Client: The target is an M67 family peptidase from an Anaerolineae bacterium: MRSSRGIAVLIAEEKLEAIFEHARKAYPHECLGFLVGRFSGEGEVKDVRPARNLMEGTHDRYEMDPQDYLRLEEEIAGSGLEIVGFYHSHPDGQPCPSSFDLERAWEEYFYLIVSVRGGEEVEARLWRMERGGGGFREEEMNVGQS

The starting antibody Fv is: VH: EVQLQESGPSLVKPSQTLSLTCSVTGDSITNHPWSWIRKFPGNKLEYMGYISFPGKTAYHPSLKSRISITRDTSKNQHYLQLSSVTTEDTATYYCANLYNGYWGEGTLVTVSA VL: DIVLTQSPATLSVTPGDSVSLSCRASQSVYELLHWYQQKSHESPRLLIKYASTLESGIPSRFSGSGSGTDFTLSINSVETEDFGMYFCQQRINQRWTFGGGTKLEIK

Here is the predicted structure of the unmutated complex.
Amino acid sequence: MRSSRGIAVLIAEEKLEAIFEHARKAYPHECLGFLVGRFSGEGEVKDVRPARNLMEGTHDRYEMDPQDYLRLEEEIAGSGLEIVGFYHSHPDGQPCPSSFDLERAWEEYFYLIVSVRGGEEVEARLWRMERGGGGFREEEMNVGQS
Amino acid sequence: EVQLQESGPSLVKPSQTLSLTCSVTGDSITNHPWSWIRKFPGNKLEYMGYISFPGKTAYHPSLKSRISITRDTSKNQHYLQLSSVTTEDTATYYCANLYNGYWGEGTLVTVSA
Amino acid sequence: DIVLTQSPATLSVTPGDSVSLSCRASQSVYELLHWYQQKSHESPRLLIKYASTLESGIPSRFSGSGSGTDFTLSINSVETEDFGMYFCQQRINQRWTFGGGTKLEIK
């Protein structure tokens, strides 16, 4: 337990690399996906699930299909895992929340944002929407082998 | 066409719990987040909170200790409960989906002894 | 909370006049500022989303501008059906707030 440090979310290197590959393949478009794991303790991402980005254009239809979320939630029910957050990419952008991200974010979920520069260079930062409307706080990732 | 209709008592006594129902037709409530908004005498609007499509809630901080938003997906309804009401809670209450601009007709709730 | 301050509280105008309504946020809301109209005995109606995007079915005499903390709703050549209340709303973090409103009334 890291009692003197902020929350560090555990994610296996191969899961993070899968997210990076998804972001590269989707370039120059944004990619989307789910983070599956556990909130308890330090937080842990156990699996990642790509999702189709259904939106382009209007602000009132941006993001994943809600039924894809509900199907995944049902699939993992009883497993001890839950949807703990989301990832998406910013082609040629920063790995930081945009104004659109600020509008749509839900409290307590993790948001892993991947910058994809020129379709090749990737950088990810992990964020969490603070309780009480305080905005996004950057979270430390602990990238490991297990 | 998506339509929303609020229902519940029009008069509530102080210290009681205000309970309202929003009935939705034209779409499944699991396809959208749903909000409650109230309009006070004097035309001020207050956003109260929401329930998201997976059932997660978030509430305005000033109401957090008193508010509960729930749903029943089989009835395609969501609900507002506001406990320990006072006369300052007298307002017209709306359910809404603010992203798509769907609003109910509103229901006036008066809190009076 | 993000406070939205609308001014003026009341605008008295003659049909045909052009007007501007102000909304100021206590901190940046980027372009996440929306405008609603509410006429007597009606539910609020979305007019402008994301500061400047006109909602489908809203007359082109309505327009919006601004970003960050300062926003304006403009109505070119006010018509008699335009009288009523106008509210701004910010949409940061699903913890939305409304401004205090501007009443547009006939002179």
């Amino acid at each position: 337990m890291r009692s003197s440090r902020g929350i560090a979310v555990l994610i296996a290197e191969e899961k993070l690399e899968a997210i990076f590959e998804h972001a590269r393949k989707a370039y120059p478009h944004e990619c989307l996906g789910f983070l599956v794991g556990r909130f308890s303790g330090e937080g842990e991402v156990k699996d990642v699930r790509p999702a189709r980005n259904l939106m382009e254009g209007t602000h009132d239809r941006y993001e994943m299909d809600p039924q894809d979320y509900l199907r995944l939630e049902e699939e993992i029910a009883g497993s001890g895992l839950e949807i703990v957050g989301f990832y998406h990419s910013h082609p040629d952008g920063q790995p930081c929340p945009s104004s659109f991200d600020l509008e749509r974010a839900w409290e307590e979920y993790f948001y892993l944002i991947v910058s994809v520069r020129g379709g090749e260079e990737v950088e990810a930062r992990l964020w969490r929407m603070e309780r009480g409307g305080g905005g996004f706080r950057e979270e430390e990732m602990n990238v490991g082998q297990s | 066409e998506v339509q929303l209709q609020e229902s519940g008592p029009s008069l509530v006594k102080p210290s009681q719990t205000l309970s309202l129902t929003c009935s939705v037709t034209g779409d499944s409530i699991t396809n959208h987040p749903w909000s409650w908004i109230r309009k006070f005498p004097g035309n001020k609007l207050e956003y109260m909170g929401y329930i998201s499509f997976p059932g997660k809630t978030a509430y305005h901080p000033s109401l957090k200790s008193r508010i509960s938003i729930t749903r029943d997906t089989s009835k395609n309804q969501h609900y507002l409960q506001l406990s320990s009401v006072t006369t300052e809670d007298t307002a017209t209450y709306y359910c809404a989906n603010l992203y798509n601009g769907y609003w109910g007709e509103g229901t006036l709730v008066t809190v009076s002894a | 909370d993000i406070v939205l301050t609308q001014s003026p509280a009341t605008l008295s105008v003659t049909p045909g006049d052009s007007v501007s309504l102000s909304c100021r946020a206590s901190q940046s809301v980027y372009e996440l500022l929306h405008w609603y109209q509410q006429k007597s005995h009606e539910s609020p109606r979305l007019l402008i989303k994301y500061a400047s995007t006109l909602e489908s079915g809203i007359p082109s005499r309505f327009s919006g501008s601004g970003s960050g903390t300062d926003f304006t709703l403009s109505i070119n050549s006010v018509e008699t059906e335009d009288f009523g209340m106008y509210f701004c709303q910010q949409r940061i973090n699903q913890r939305w707030t409304f401004g205090g409103g501007t009443k547009l009334e006939i002179k």

Consultant: All the structures and binding effects here come from computational prediction, with no laboratory measurement behind them.

Client: Numbering each chain sequentially, what does light-chain Q94→N do?

Consultant: It is predicted to be neutral. In CDR-L3, Q94 hydrogen-bonds to the backbone of the target's R104 and rests against W106. The shorter asparagine keeps the W106 contact and bonds to the backbone of A105 instead, apparently an even exchange. The parent sequence keeps Q94.

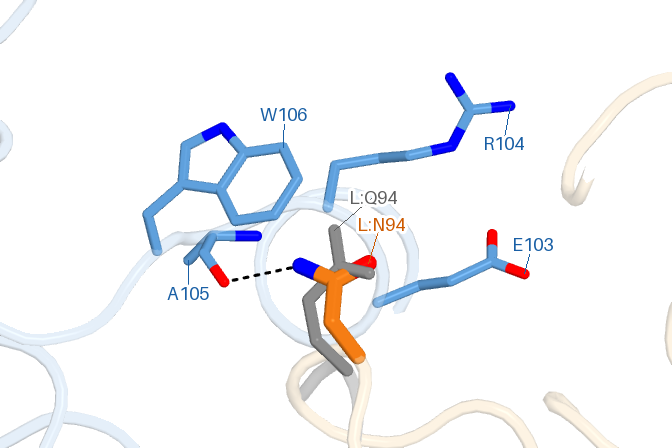
Light-chain Q94→N beside target E103, R104, A105 and W106, with the old side chain gray, the new one orange and the target blue. Only one of the repeated predictions is pictured each time, with dashes for its possible hydrogen bonds; some don't hold up in repeat predictions, and the text doesn't count them.

Client: And its neighbor, light-chain R95→Y?

Consultant: Predicted binding hardly changes, so R95 stays. Arginine forms a salt bridge with the target's E107 and lies along G132 and G133. Tyrosine covers the same glycines and hydrogen-bonds to E107, although light-chain Q94 loses its bond to R104 and heavy-chain Y99 its packing against E103. A positive charge seems optional here.

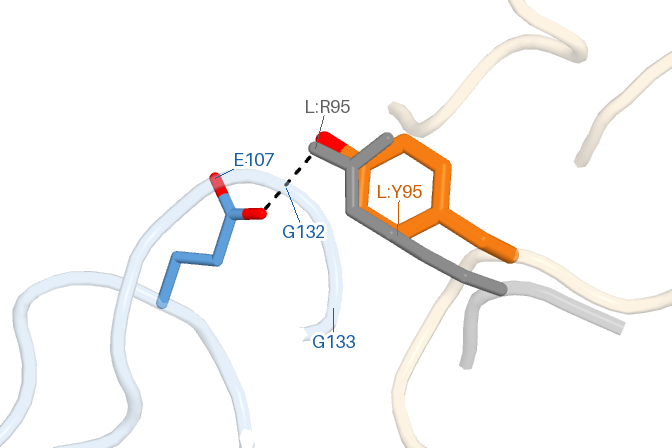
Light-chain R95→Y with target E107, G132 and G133.

Client: What about light-chain N93→L, in the same loop?

Consultant: That is predicted to impair binding severely and is dropped. N93 makes a backbone-to-backbone hydrogen bond with the target's L102 and nestles against M129 and G133. The variant cannot be placed reliably on the target, so its contacts are unknown. Leucine has the same backbone groups, which suggests that its greasy, branched side chain fits poorly or disturbs the loop's shape.

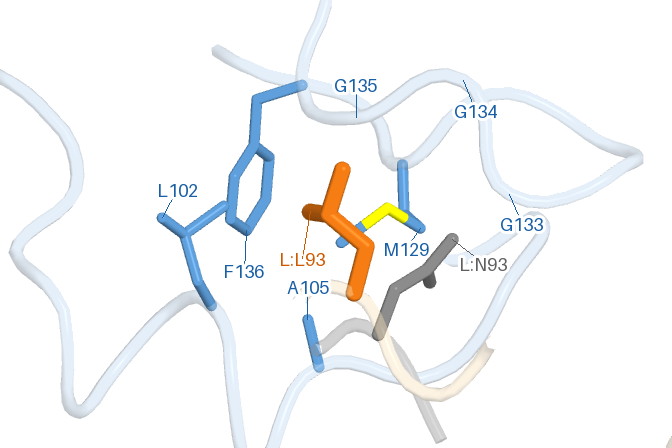
Light-chain N93→L, overlaid on the parent sequence's pose, near target L102, M129 and G133 to F136.

Client: How does light-chain Y30→N fare?

Consultant: It is expected to bind about as well as the parent sequence, which stands. In CDR-L1, the Y30 ring leans on the target's L102, whereas asparagine only grazes S99 and L102. That packing appears to contribute little.

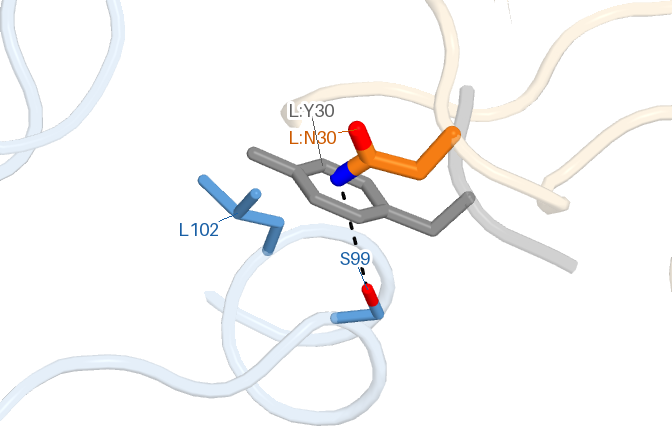
Light-chain Y30→N with target S99 and L102.

Client: And light-chain S52→T?

Consultant: This edit is predicted to be neutral and is not kept. Neither serine nor threonine at this CDR-L2 position has a lasting contact with the target. Heavy-chain Y99 loses its packing against target E103, with no evident cost.

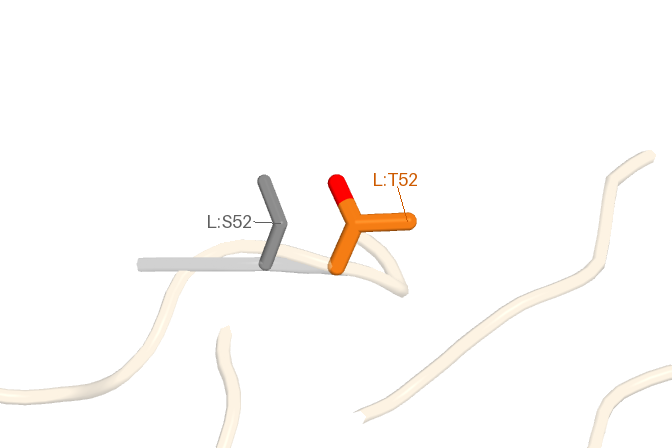
Light-chain S52→T, with no target residue near enough to draw.

Client: What happens with heavy-chain Y99→F?

Consultant: Binding is predicted to stay much the same. In CDR-H3, Y99 sits against the target's E103 and R104 and hydrogen-bonds to the E103 backbone. Phenylalanine keeps the packing without that bond, while light-chain Q94 gains a bond to the backbone of target A105. The hydroxyl looks dispensable, though the parent sequence retains it.

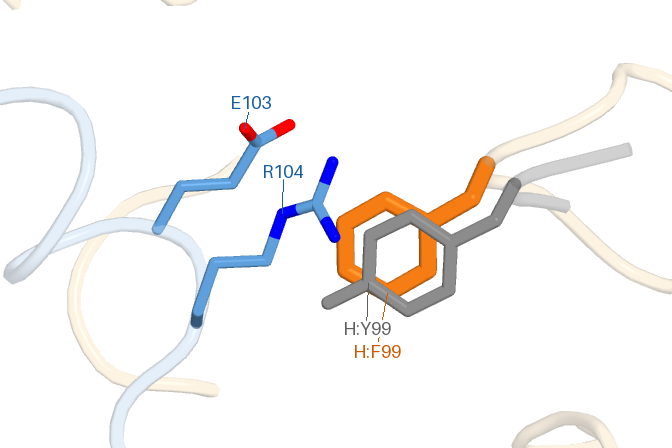
Heavy-chain Y99→F with target E103 and R104.

Client: What about heavy-chain P54→V together with light-chain Y50→L?

Consultant: This variant is expected to be a weaker binder, and neither edit is kept. In CDR-H2, P54 touches the target's Y69 and W106, but valine holds on to Y69 alone. In CDR-L2, Y50 contacts and hydrogen-bonds to target E103, while leucine has no donor on its side chain and scarcely reaches it. Either loss could be responsible.

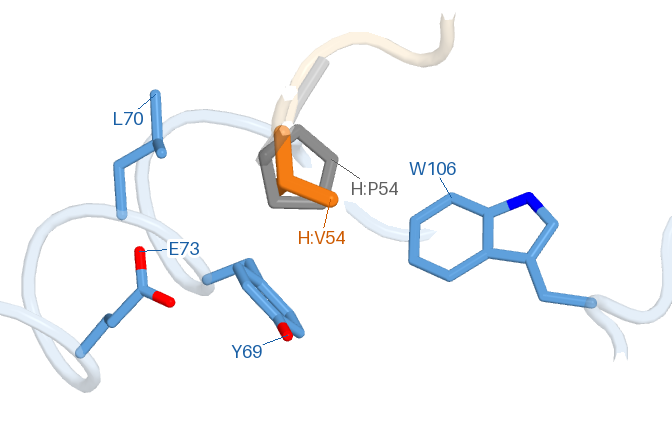
Heavy-chain P54→V with target Y69, L70, E73 and W106.

Client: And heavy-chain P54→F with light-chain Y50→H?

Consultant: Together they are predicted to improve binding, and both enter the parent sequence. F54 extends across the target's Y69, W106 and Y109, an aromatic patch well suited to another ring. H50 preserves the packing and hydrogen bond with E103. Elsewhere, heavy-chain P33 now meets W106, light-chain Q94 bonds to the A105 backbone, and heavy-chain Y99 stops packing against E103. The broader aromatic contact is a plausible cause, but this variant cannot separate the two edits.

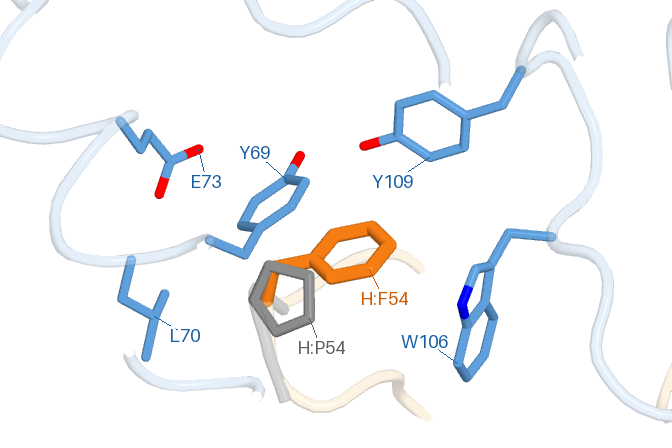
Heavy-chain P54→F with target Y69, L70, E73, W106 and Y109.

Client: From there, what do heavy-chain P33→I and light-chain R91→F do?

Consultant: The pair is predicted to be strongly deleterious and is discarded. In the parent sequence, P33 of CDR-H1 touches the target's W106, and R91 of CDR-L3 forms a salt bridge with E103. The variant yields no trustworthy model of the complex. Phenylalanine cannot pair with a carboxylate as arginine does, but isoleucine might also crowd W106, so the cause stays open.

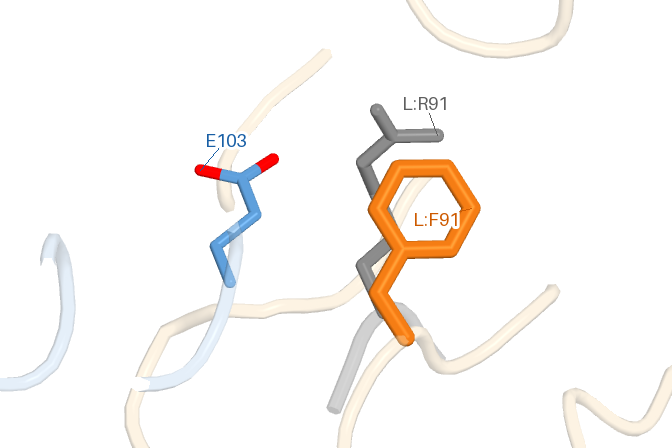
Light-chain R91→F, overlaid on the parent sequence's pose, with target E103.

Client: What about heavy-chain F54→V by itself?

Consultant: It is predicted to impair binding, so F54 stays. Valine touches the target's Y69 and L70 but gives up W106 and Y109. With light-chain H50 unchanged, this shows that position 54 matters in its own right, probably because a small hydrophobic side chain cannot span the aromatic patch.

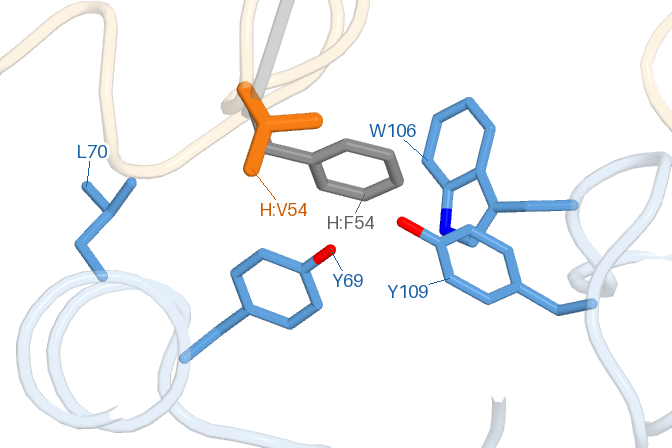
Heavy-chain F54→V with target Y69, L70, W106 and Y109.

Client: And heavy-chain N31→W?

Consultant: No real change in binding is predicted, and N31 remains. This CDR-H1 asparagine hydrogen-bonds to the target's Q67, while tryptophan spreads over D65, P66 and Q67 without that bond. The added surface may simply offset the lost polar contact.

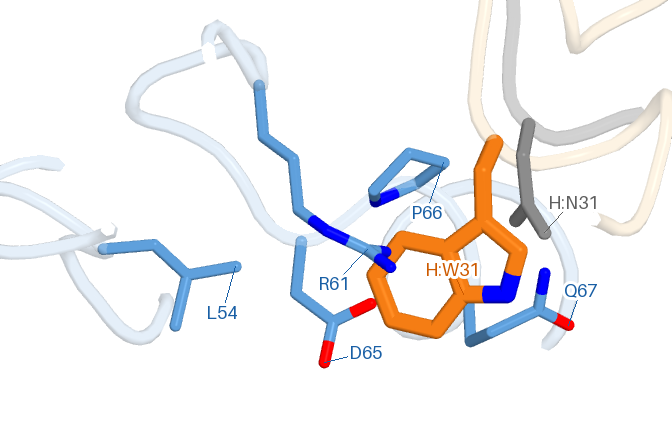
Heavy-chain N31→W with target L54, R61, D65, P66 and Q67.

Client: What does heavy-chain P33→D do?

Consultant: It is expected to give a stronger binder and joins the parent sequence. Proline merely rests against the target's W106, whereas aspartate hydrogen-bonds to it, and a carboxylate is a natural acceptor for the indole NH. That bond may explain the gain, though other contacts shift too. Heavy-chain F53 reaches target L70 and light-chain H34 bonds to E103, while heavy-chain S52 and light-chain Q94 lose touch with W106.

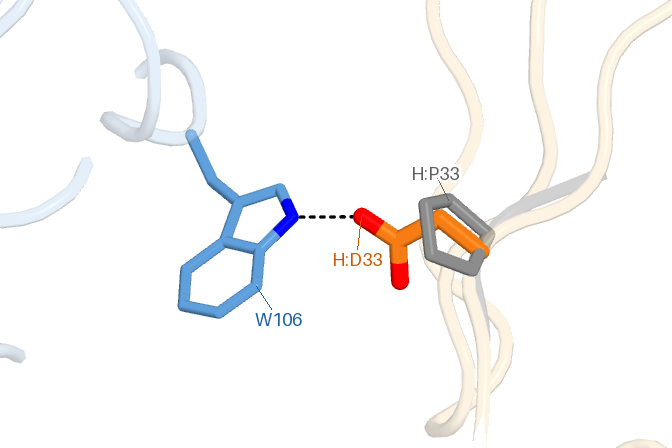
Heavy-chain P33→D with target W106.

Client: How about heavy-chain Y99→D?

Consultant: That is predicted to be neutral and is not carried forward. By now Y99 leans only on the target's R104, and aspartate makes no persistent contact, despite the opposite charge nearby. Light-chain H34 also loses its bond to target E103. Neither that bond nor the ring at position 99 seems essential.

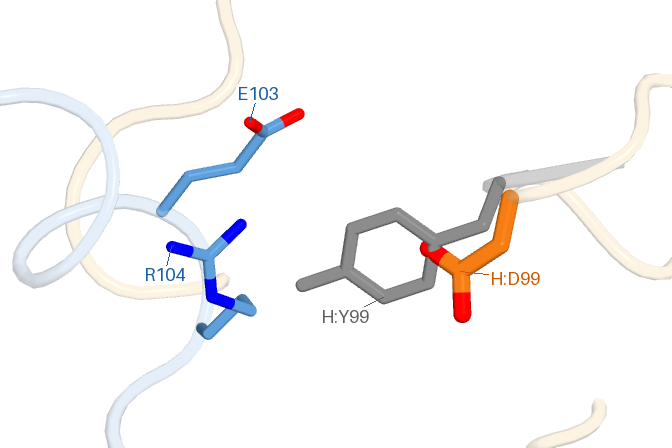
Heavy-chain Y99→D with target E103 and R104.

Client: And heavy-chain F54→Y?

Consultant: This variant is expected to be a far weaker binder, so F54 is retained. Tyrosine still contacts the target's Y69, W106 and Y109, and even adds a hydrogen bond to Y109. However, heavy-chain D33 loses its bond to W106, and heavy-chain Y50 loses its packing against that ring. Accommodating the hydroxyl may pull the arrangement around W106 out of line, costing more than the new bond supplies.

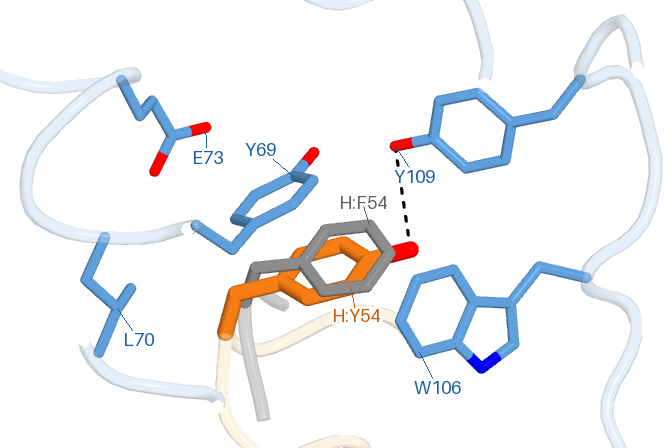
Heavy-chain F54→Y with target Y69, L70, E73, W106 and Y109.

Client: What about heavy-chain L98→Q?

Consultant: It is predicted to be beneficial, and the parent sequence takes it on. Neither residue at this CDR-H3 position has a sustained contact with the target. Elsewhere in the heavy chain, D33 gains packing against target W106, A58 meets E107, and F53 loses M64. The effect is presumably indirect, perhaps through loop shape, and the contacts do not clearly explain it.

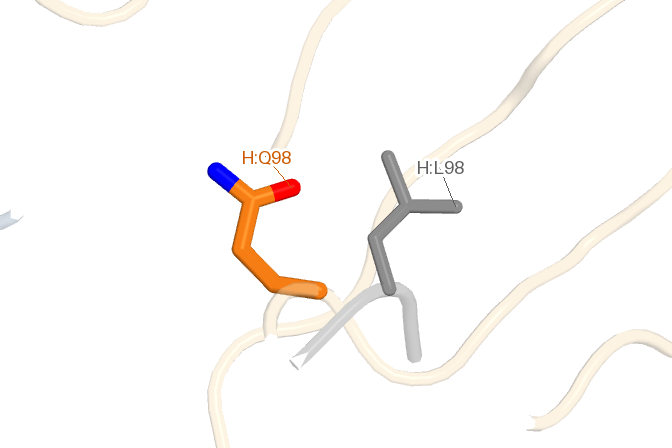
Heavy-chain L98→Q, with no target residue within drawing range.

Client: And light-chain L32→M?

Consultant: Predicted binding is essentially unchanged, so L32 stays. Both side chains lie against the target's S99 and E103 from CDR-L1, and they seem to fill that space equally well.

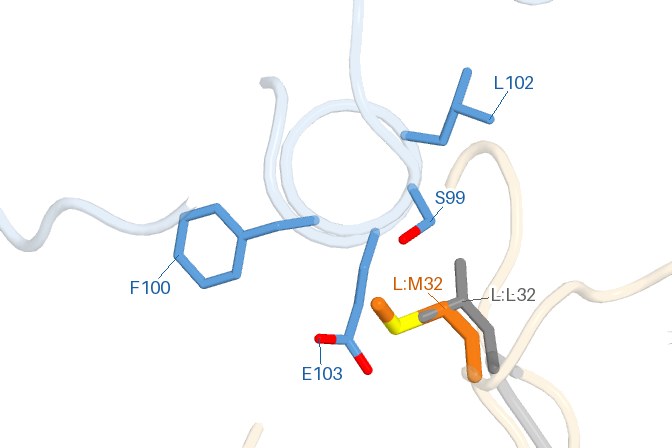
Light-chain L32→M with target S99, F100, L102 and E103.

Client: Which design comes out best overall?

Consultant: The one with heavy-chain P33→D, P54→F and L98→Q plus light-chain Y50→H. It is predicted to bind far better than the starting antibody, and its interface is modelled with confidence. Its sequence is: VH: EVQLQESGPSLVKPSQTLSLTCSVTGDSITNHDWSWIRKFPGNKLEYMGYISFFGKTAYHPSLKSRISITRDTSKNQHYLQLSSVTTEDTATYYCANQYNGYWGEGTLVTVSA VL: DIVLTQSPATLSVTPGDSVSLSCRASQSVYELLHWYQQKSHESPRLLIKHASTLESGIPSRFSGSGSGTDFTLSINSVETEDFGMYFCQQRINQRWTFGGGTKLEIK

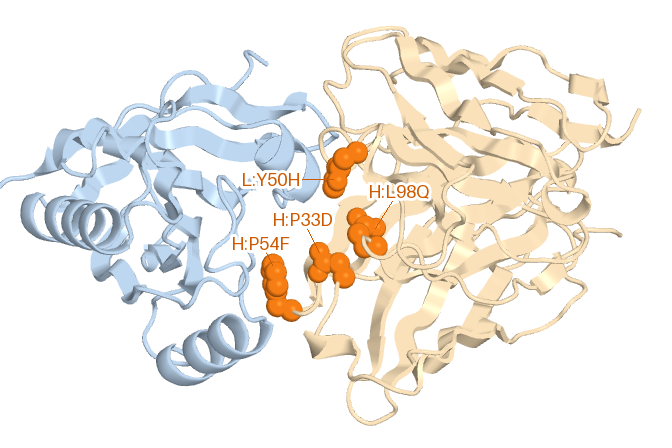
The whole final complex, with the target pale blue, the binder pale orange and the side chains changed from the start as orange spheres.

Client: So what does this target want from a binder?

Consultant: The predictions favor close attention to the target's W106 and its aromatic neighbors Y69 and Y109. Heavy-chain position 54 does best with phenylalanine spanning that patch, with F53 and Y50 of the same chain also against W106. At heavy-chain position 33, they favor aspartate as a hydrogen-bond acceptor for W106. Glutamine is preferred to leucine at heavy-chain position 98, for less clear reasons.

On the light chain, the favored design surrounds the target's E103 with a positive charge from R91 and a hydrogen bond from H50, though neither is tested alone. It also keeps the small, polar N93, whose backbone pairs with target L102. Light-chain positions 30, 32, 52, 94 and 95 and heavy-chain positions 31 and 99 tolerate the edits tried, without predicted gain.

The predictions argue against valine or tyrosine at heavy-chain position 54, leucine at light-chain position 93, and combining heavy-chain I33 with light-chain F91. They also caution against adding a hydrogen bond at the expense of the contacts around the target's W106.